Side-chain swaps in a minibinder against a SnoaL-like protein

The binder covers a mixed surface on a SnoaL-like domain-containing protein from Pseudomonadota: a strand with backbone groups open to hydrogen bonding, aromatic side chains from an adjoining loop and helix, and an acidic stretch toward the C-terminus.

Target sequence: MIDEDRLSLTAELALQLADYWHDVDTNQGRGTGAFYTEDAVFHGQFASYEGRAKIEQFYAWRAAQGPRVSVHAFTNFRAARSGDDRAEATNFLTLYAADGVKALRSHVPVTISLATDRYRRVDGRWLCEYRRFEHWFESDTPITNPKLDDQA

Starting binder, 91 residues: SREERIEERMQELFTLANNNKEEFKKRVKNLSEEEREDVEEFMPYFYERYARRISKKAQKRFERLMEKKDDSEFLAELIKFAKEILDLMFL

Backbone model:
Amino acid sequence: MIDEDRLSLTAELALQLADYWHDVDTNQGRGTGAFYTEDAVFHGQFASYEGRAKIEQFYAWRAAQGPRVSVHAFTNFRAARSGDDRAEATNFLTLYAADGVKALRSHVPVTISLATDRYRRVDGRWLCEYRRFEHWFESDTPITNPKLDDQA
Amino acid sequence: SREERIEERMQELFTLANNNKEEFKKRVKNLSEEEREDVEEFMPYFYERYARRISKKAQKRFERLMEKKDDSEFLAELIKFAKEILDLMFL
Repeated sequence: MIDEDRLSLTAELALQLADYWHDVDTNQGRGTGAFYTEDAVFHGQFASYEGRAKIEQFYAWRAAQGPRVSVHAFTNFRAARSGDDRAEATNFLTLYAADGVKALRSHVPVTISLATDRYRRVDGRWLCEYRRFEHWFESDTPITNPKLDDQA
Repeated sequence: SREERIEERMQELFTLANNNKEEFKKRVKNLSEEEREDVEEFMPYFYERYARRISKKAQKRFERLMEKKDDSEFLAELIKFAKEILDLMFL
């Protein structure tokens, strides 16, 4: 038997996650703040951004570094409630990214990560309060950055 | 393990650089001898694994900062630059 509550939750959170990565990949992350609680934390493999404002500042900083093509593709999405106003989700996140203007030559993923997200229900909407990426694979694909060259 | 300690140390410093620029500078200035040794051991490893995958100009900047890391201001700049390289590669 399919648990209808879990099915509904899973569909809602997967759609929200797709909207989030769509904004990151096609809109330079300009709308990402709407997906987070004010006190949200974003844990990359090597460092964290603490708070919605810092997450927004990171995406603005990354956009300022020059043209970049990215695709954040998630798979094996799983979600479940962890309380009346709490939910948890996992997925594997495959990142393709390189400096330049589309269309770029294909390459292997830059990373494949286990993503763990925790959500809090705020005013009838699920907002992300915790997002963590653990790298399971890292590519040796070179990534150039014109801004780093200009900063010598 | 020693590798785990160094990774946790660098994650702390990188996270502080992201979230509180003034506290990051203060923290780097006040590193203990053991903490400084962790950072100094990390940087050649970081260069070989990540930094040499970037442009020649950025590689030279990393090397110049490594030569000057005894000065806490240059050490803070080195740590921040390593973090930026990771952000550009993986985020």

All structures and outcomes here are computed, so statements about binding describe a modelled interface that no experiment has tested.

At the start, binder helix 1 lies along target F46 to E50, helix 3 reaches target E138 to D140, and helix 5 and the tail meet target F46, F58 and W61. Every swap is in the binder. Each mutant is compared with the current lead, initially the starting design, and is carried forward only if it ranks better.

K57A leaves the ranking about the same. On helix 4, the lysine rests against target A152, while alanine only grazes target D149. Binder L91 also loses touch with target F42, and neither lost contact appears essential.

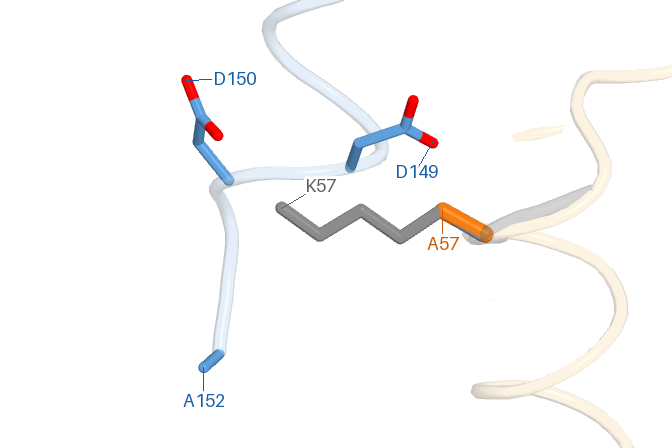
K57A near target D149, D150 and A152, with the old side chain in gray, the new one in orange and target residues in blue. Only one of the repeated predictions is pictured each time, with dashes for its possible hydrogen bonds; the text goes by what most predictions agree on, which may be fewer bonds.

R53W is computed to be neutral. This helix 3 arginine hydrogen-bonds to the backbone of target S139 and leans on D140. Tryptophan lies against target P142 instead, so either the ring contact compensates or the position contributes little.

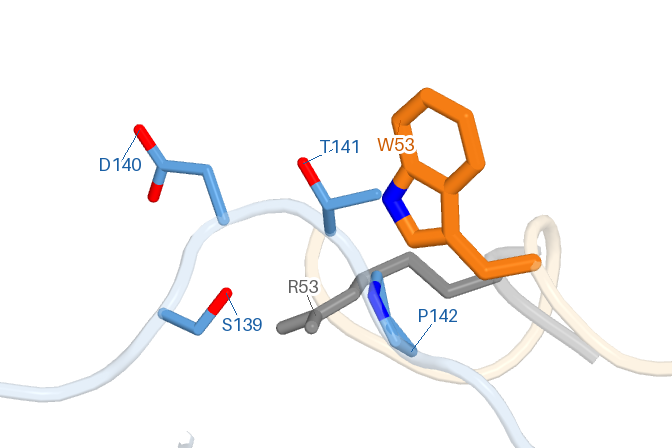
R53W beside the target loop from S139 to P142.

I85V/L86A/L88S is expected to be a weaker binder. On helix 5, V85 picks up target L148 and A86 stays against target F46. Serine at 88 gives up the leucine's contacts with target W61, Q65 and R68 and hydrogen-bonds to T144 and N145. Binder E84 also leaves W61, and helix 1 loses some hydrogen bonding. The new polar bonds may not repay uncovering the tryptophan, though the swaps cannot be judged separately.

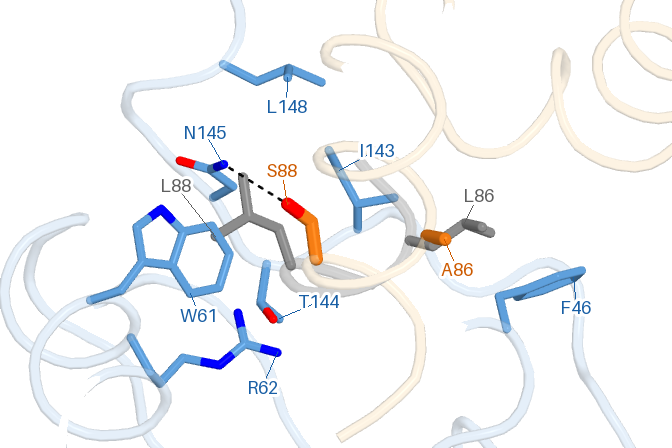
L88S and L86A among target F46, W61, I143, T144 and N145.

With R61Q, predicted binding is essentially unchanged. Neither side chain at this helix 4 position keeps a lasting contact with the target.

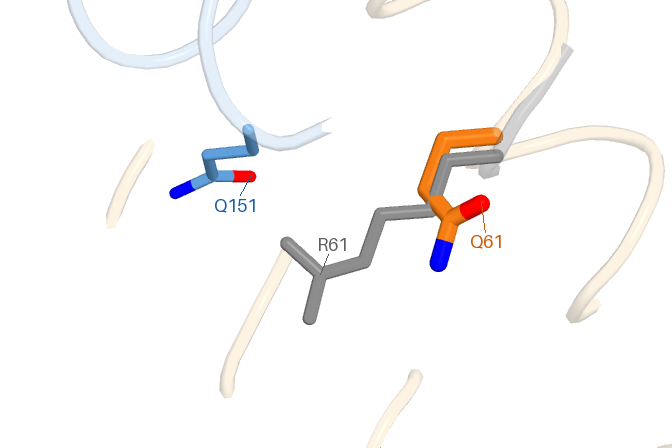
R61Q with target Q151.

T15D/N18A/L88K ranks worse. D15 keeps the threonine's hydrogen bond to the target S48 backbone, but A18 loses the asparagine's bonds to target S48 and Y49 while still touching the tyrosine. K88 leaves target W61 for a salt bridge with D99 and a contact with L148. The loss could come from weaker pairing with the strand, from the new charges, or from removing a leucine that suits the aromatic surface.

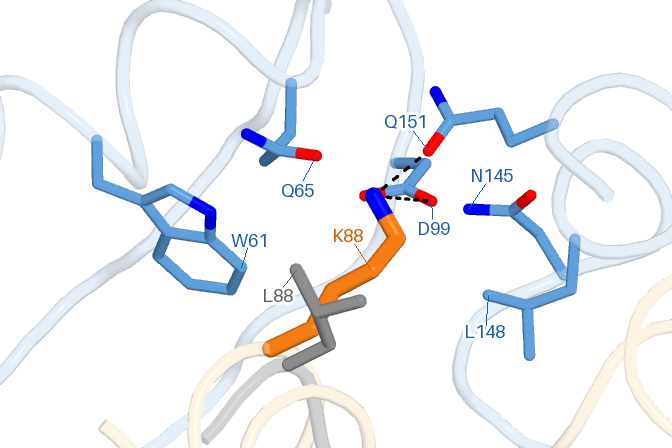
L88K with target W61, Q65, D99 and L148.

F14I/N19L/S55R brings a large predicted loss. In the current lead, F14 sits against target F46, N19 hydrogen-bonds to the backbone of target S48 and E50, and the loop residue S55 touches target D149. The mutant cannot be placed reliably on the target, so there are no new contacts to show which swap is responsible.

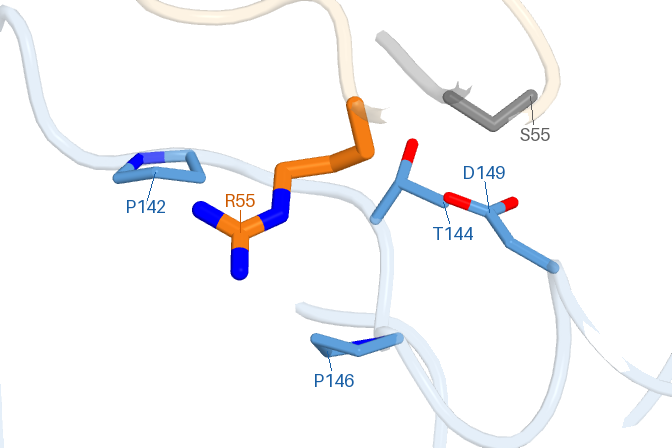
S55R with target P142, T144, P146 and D149.

K57R ranks level with the current lead. The side chain stays positive and moves from target A152 to the acidic D149, while binder L88 loses its backbone hydrogen bond to target R68. Given the similar result with alanine, position 57 looks permissive.

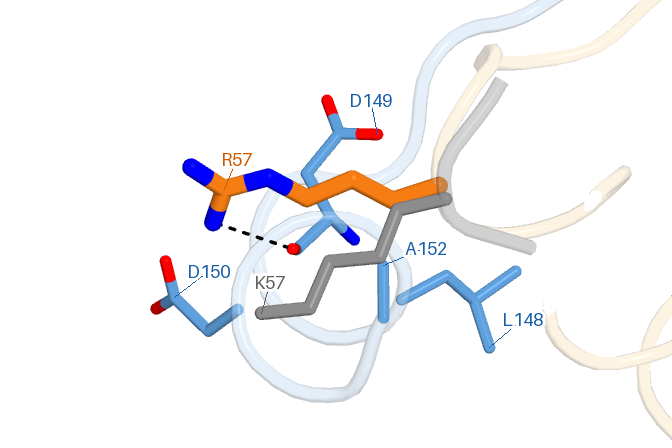
K57R near target L148, D149, D150 and A152.

Y47M is predicted to destabilize the complex. Neither residue at this helix 3 position holds a contact with the target, and binder R53 actually gains one with target P142, so the contacts do not explain the result. The tyrosine may support the binder's own fold.

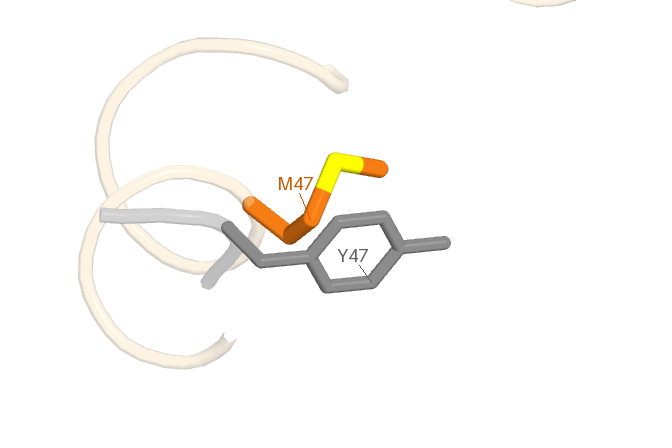
Y47M, with no target residue near enough to draw.

T15Y is computed to be strongly unfavorable. Threonine on helix 1 fits against target S48 and hydrogen-bonds to its backbone. Tyrosine bonds to target E50 instead, and binder N18 loses its bond to target Y49. The ring is probably too long for a spot where a short polar side chain can reach the strand backbone.

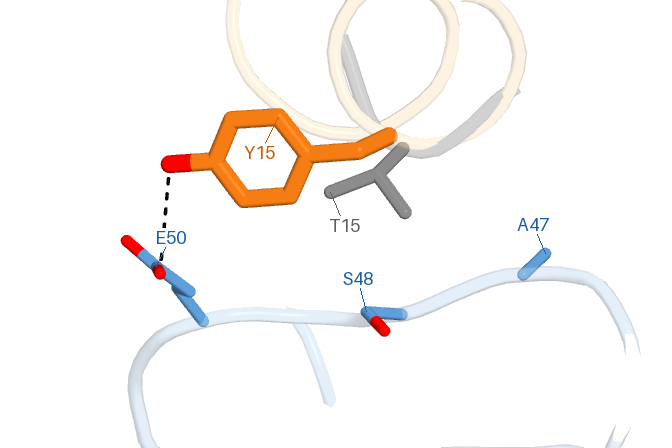
T15Y alongside target A47, S48 and E50.

R53G makes no appreciable difference to the ranking. Glycine gives up the arginine's contacts with target S139 and D140 and only brushes P142 and T144. Since both tryptophan and glycine are tolerated, this side chain probably adds little.

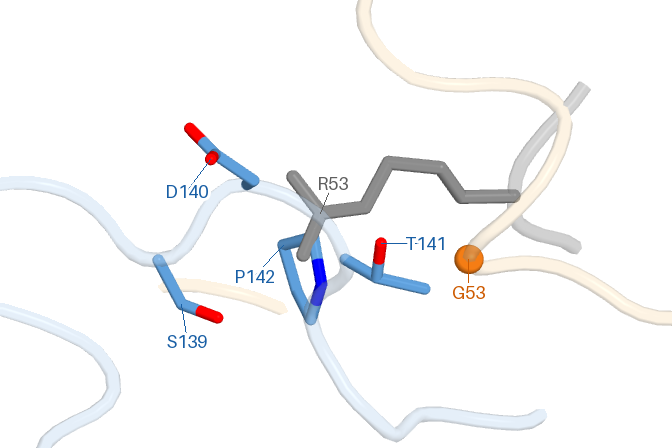
R53G with target S139, D140, T141 and P142.

L86V is expected to bind about as well as the current lead. The smaller hydrophobic side chain still meets target F46. Binder N18 loses its hydrogen bond to target Y49 here too, which suggests that this bond alone does not account for the T15Y result.

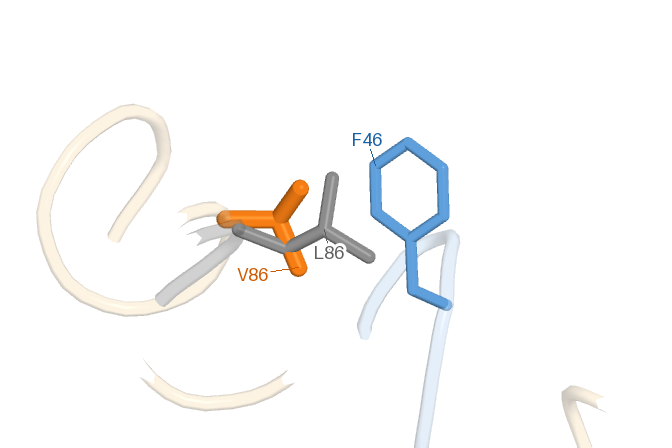
L86V next to target F46.

Q11F is a predicted gain and becomes the current lead. Glutamine on helix 1 only skims target Q45, F46 and A47, whereas phenylalanine settles against them and reaches H43. A flat, nonpolar ring plausibly covers this partly aromatic patch better than a flexible amide does. The following mutants all carry F11.

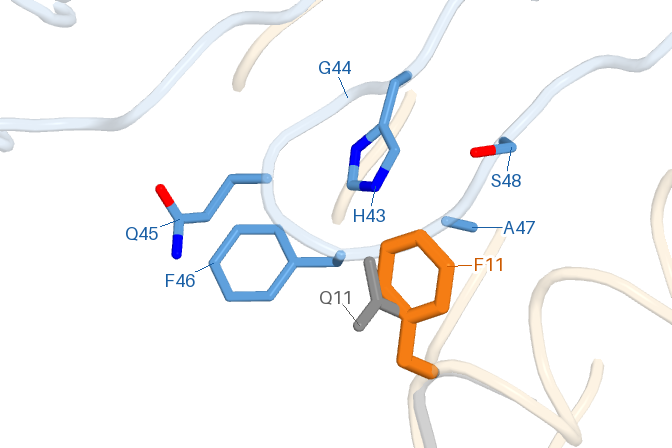
Q11F with the target segment from H43 to S48.

R53I/L86I/L88P ranks worse than the current lead. I53 touches target D140 but loses the hydrogen bond that arginine now makes to its backbone, and I86 stays on target F46. P88 keeps target W61 and trades Q65 for R62. Nearby contacts rearrange, with binder D87 leaving target W61, binder F90 leaving target E138, and binder M89 gaining target I143. Proline may distort the end of helix 5, and earlier tolerance at 53 and 86 makes it the likeliest cause, but it is not tested alone.

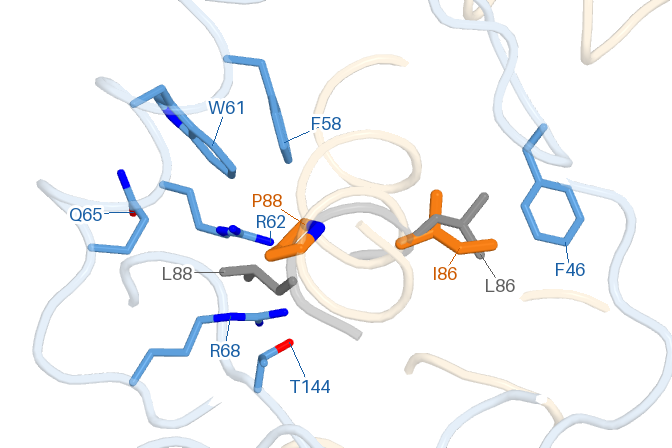
L88P and L86I among target F46, W61, R62, Q65 and R68.

For R2K, the computed effect is negligible. The swap keeps the charge at the start of helix 1, where neither residue engages the target. Binder K57 slips off target A152 at no apparent cost.

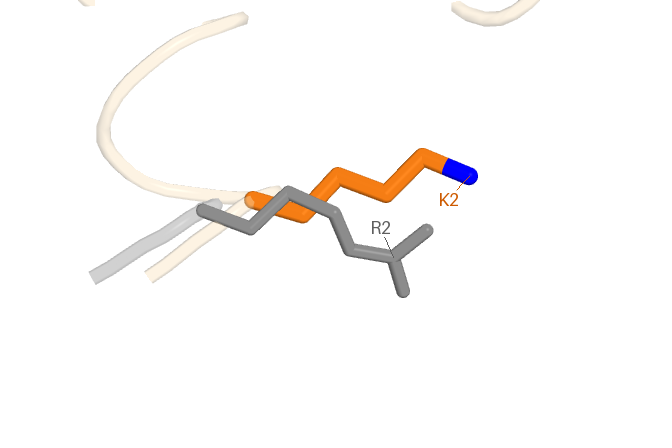
R2K, with no target residue within drawing range.

Y50L is expected to be a weaker binder. The helix 3 tyrosine hydrogen-bonds to target E138, while leucine, shorter and without a donor, finds no lasting partner. The missing bond is the simplest explanation.

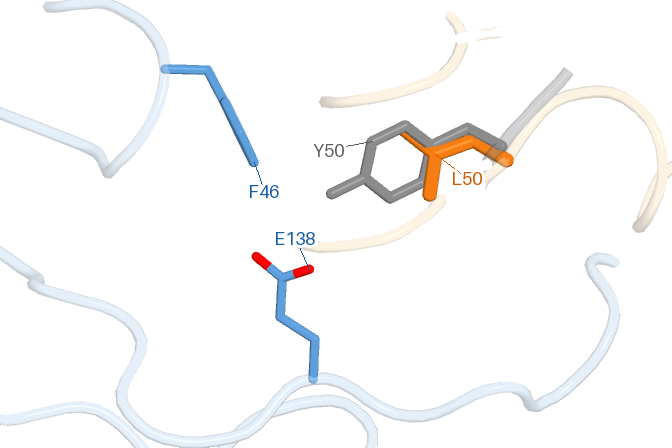
Y50L near target F46 and E138.

Y50K is computed to be unfavorable. Lysine replaces the tyrosine's hydrogen bond with a salt bridge to target E138, but binder R49 loses its own bridge to that glutamate. New contacts from binder K56 to target D149 and D150 do not make up the difference. Taken with Y50L, this suggests that a neutral donor works here because it can share E138 with the arginine.

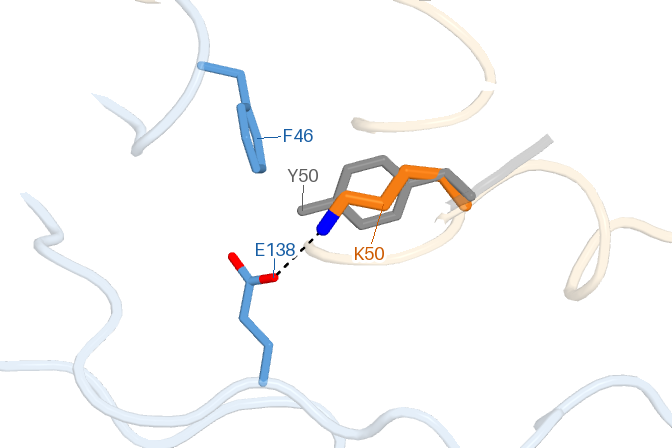
Y50K near target F46 and E138.

P44R/R52H/E84D is predicted to stabilize the complex and becomes the current lead. Position 44 on helix 3 stays out of contact. H52 lies against target D140 and hydrogen-bonds to it, where arginine had no regular partner, and the shorter D84 on helix 5 largely withdraws from target W61. Binder R53 shifts a hydrogen bond from the backbone of target D140 to that of T141, and binder F11 and F14 gain target S48 and A47, respectively. The histidine is a plausible contributor, as is removing a proline from a helix, but no mutant separates the swaps.

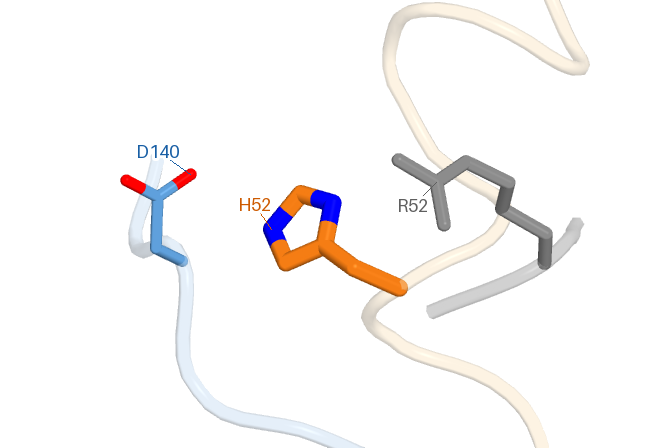
R52H with target D140, the old binder overlaid on the new pose.

The best design overall carries Q11F/P44R/R52H/E84D. It ranks better than the start, and its interface is predicted with confidence.

Final binder: SREERIEERMFELFTLANNNKEEFKKRVKNLSEEEREDVEEFMRYFYERYAHRISKKAQKRFERLMEKKDDSEFLAELIKFAKDILDLMFL

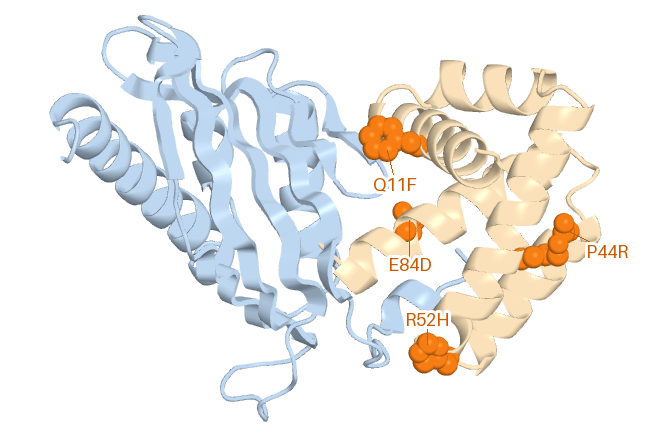
The final complex, with the target in pale blue, the binder in pale orange and side chains that differ from the start as orange spheres.

Along helix 1, the predictions favor an aromatic ring at binder position 11, joining F14 around target F46, and short polar side chains at 15, 18 and 19 that hydrogen-bond to the backbone of target S48 and E50. Single swaps support this at 11 and 15, while the other positions change only in combination. On helix 3, they favor tyrosine at 50 beside R49 to hold target E138, and keeping Y47 despite its lack of contact. H52 against target D140 is favored as part of a set with R44 and D84.

At the C-terminal end, the modelled interface is mostly hydrophobic: binder L88 covers target W61, leucine or valine at 86 meets target F46, and the unvaried F90 and L91 lie on target F46 and F58, respectively. Binder positions 2, 53, 57 and 61 tolerate the single swaps tried. The predictions argue against a bulky ring at 15, against leucine or lysine at 50 and, less certainly because those mutants carry other swaps, against serine, lysine or proline at 88.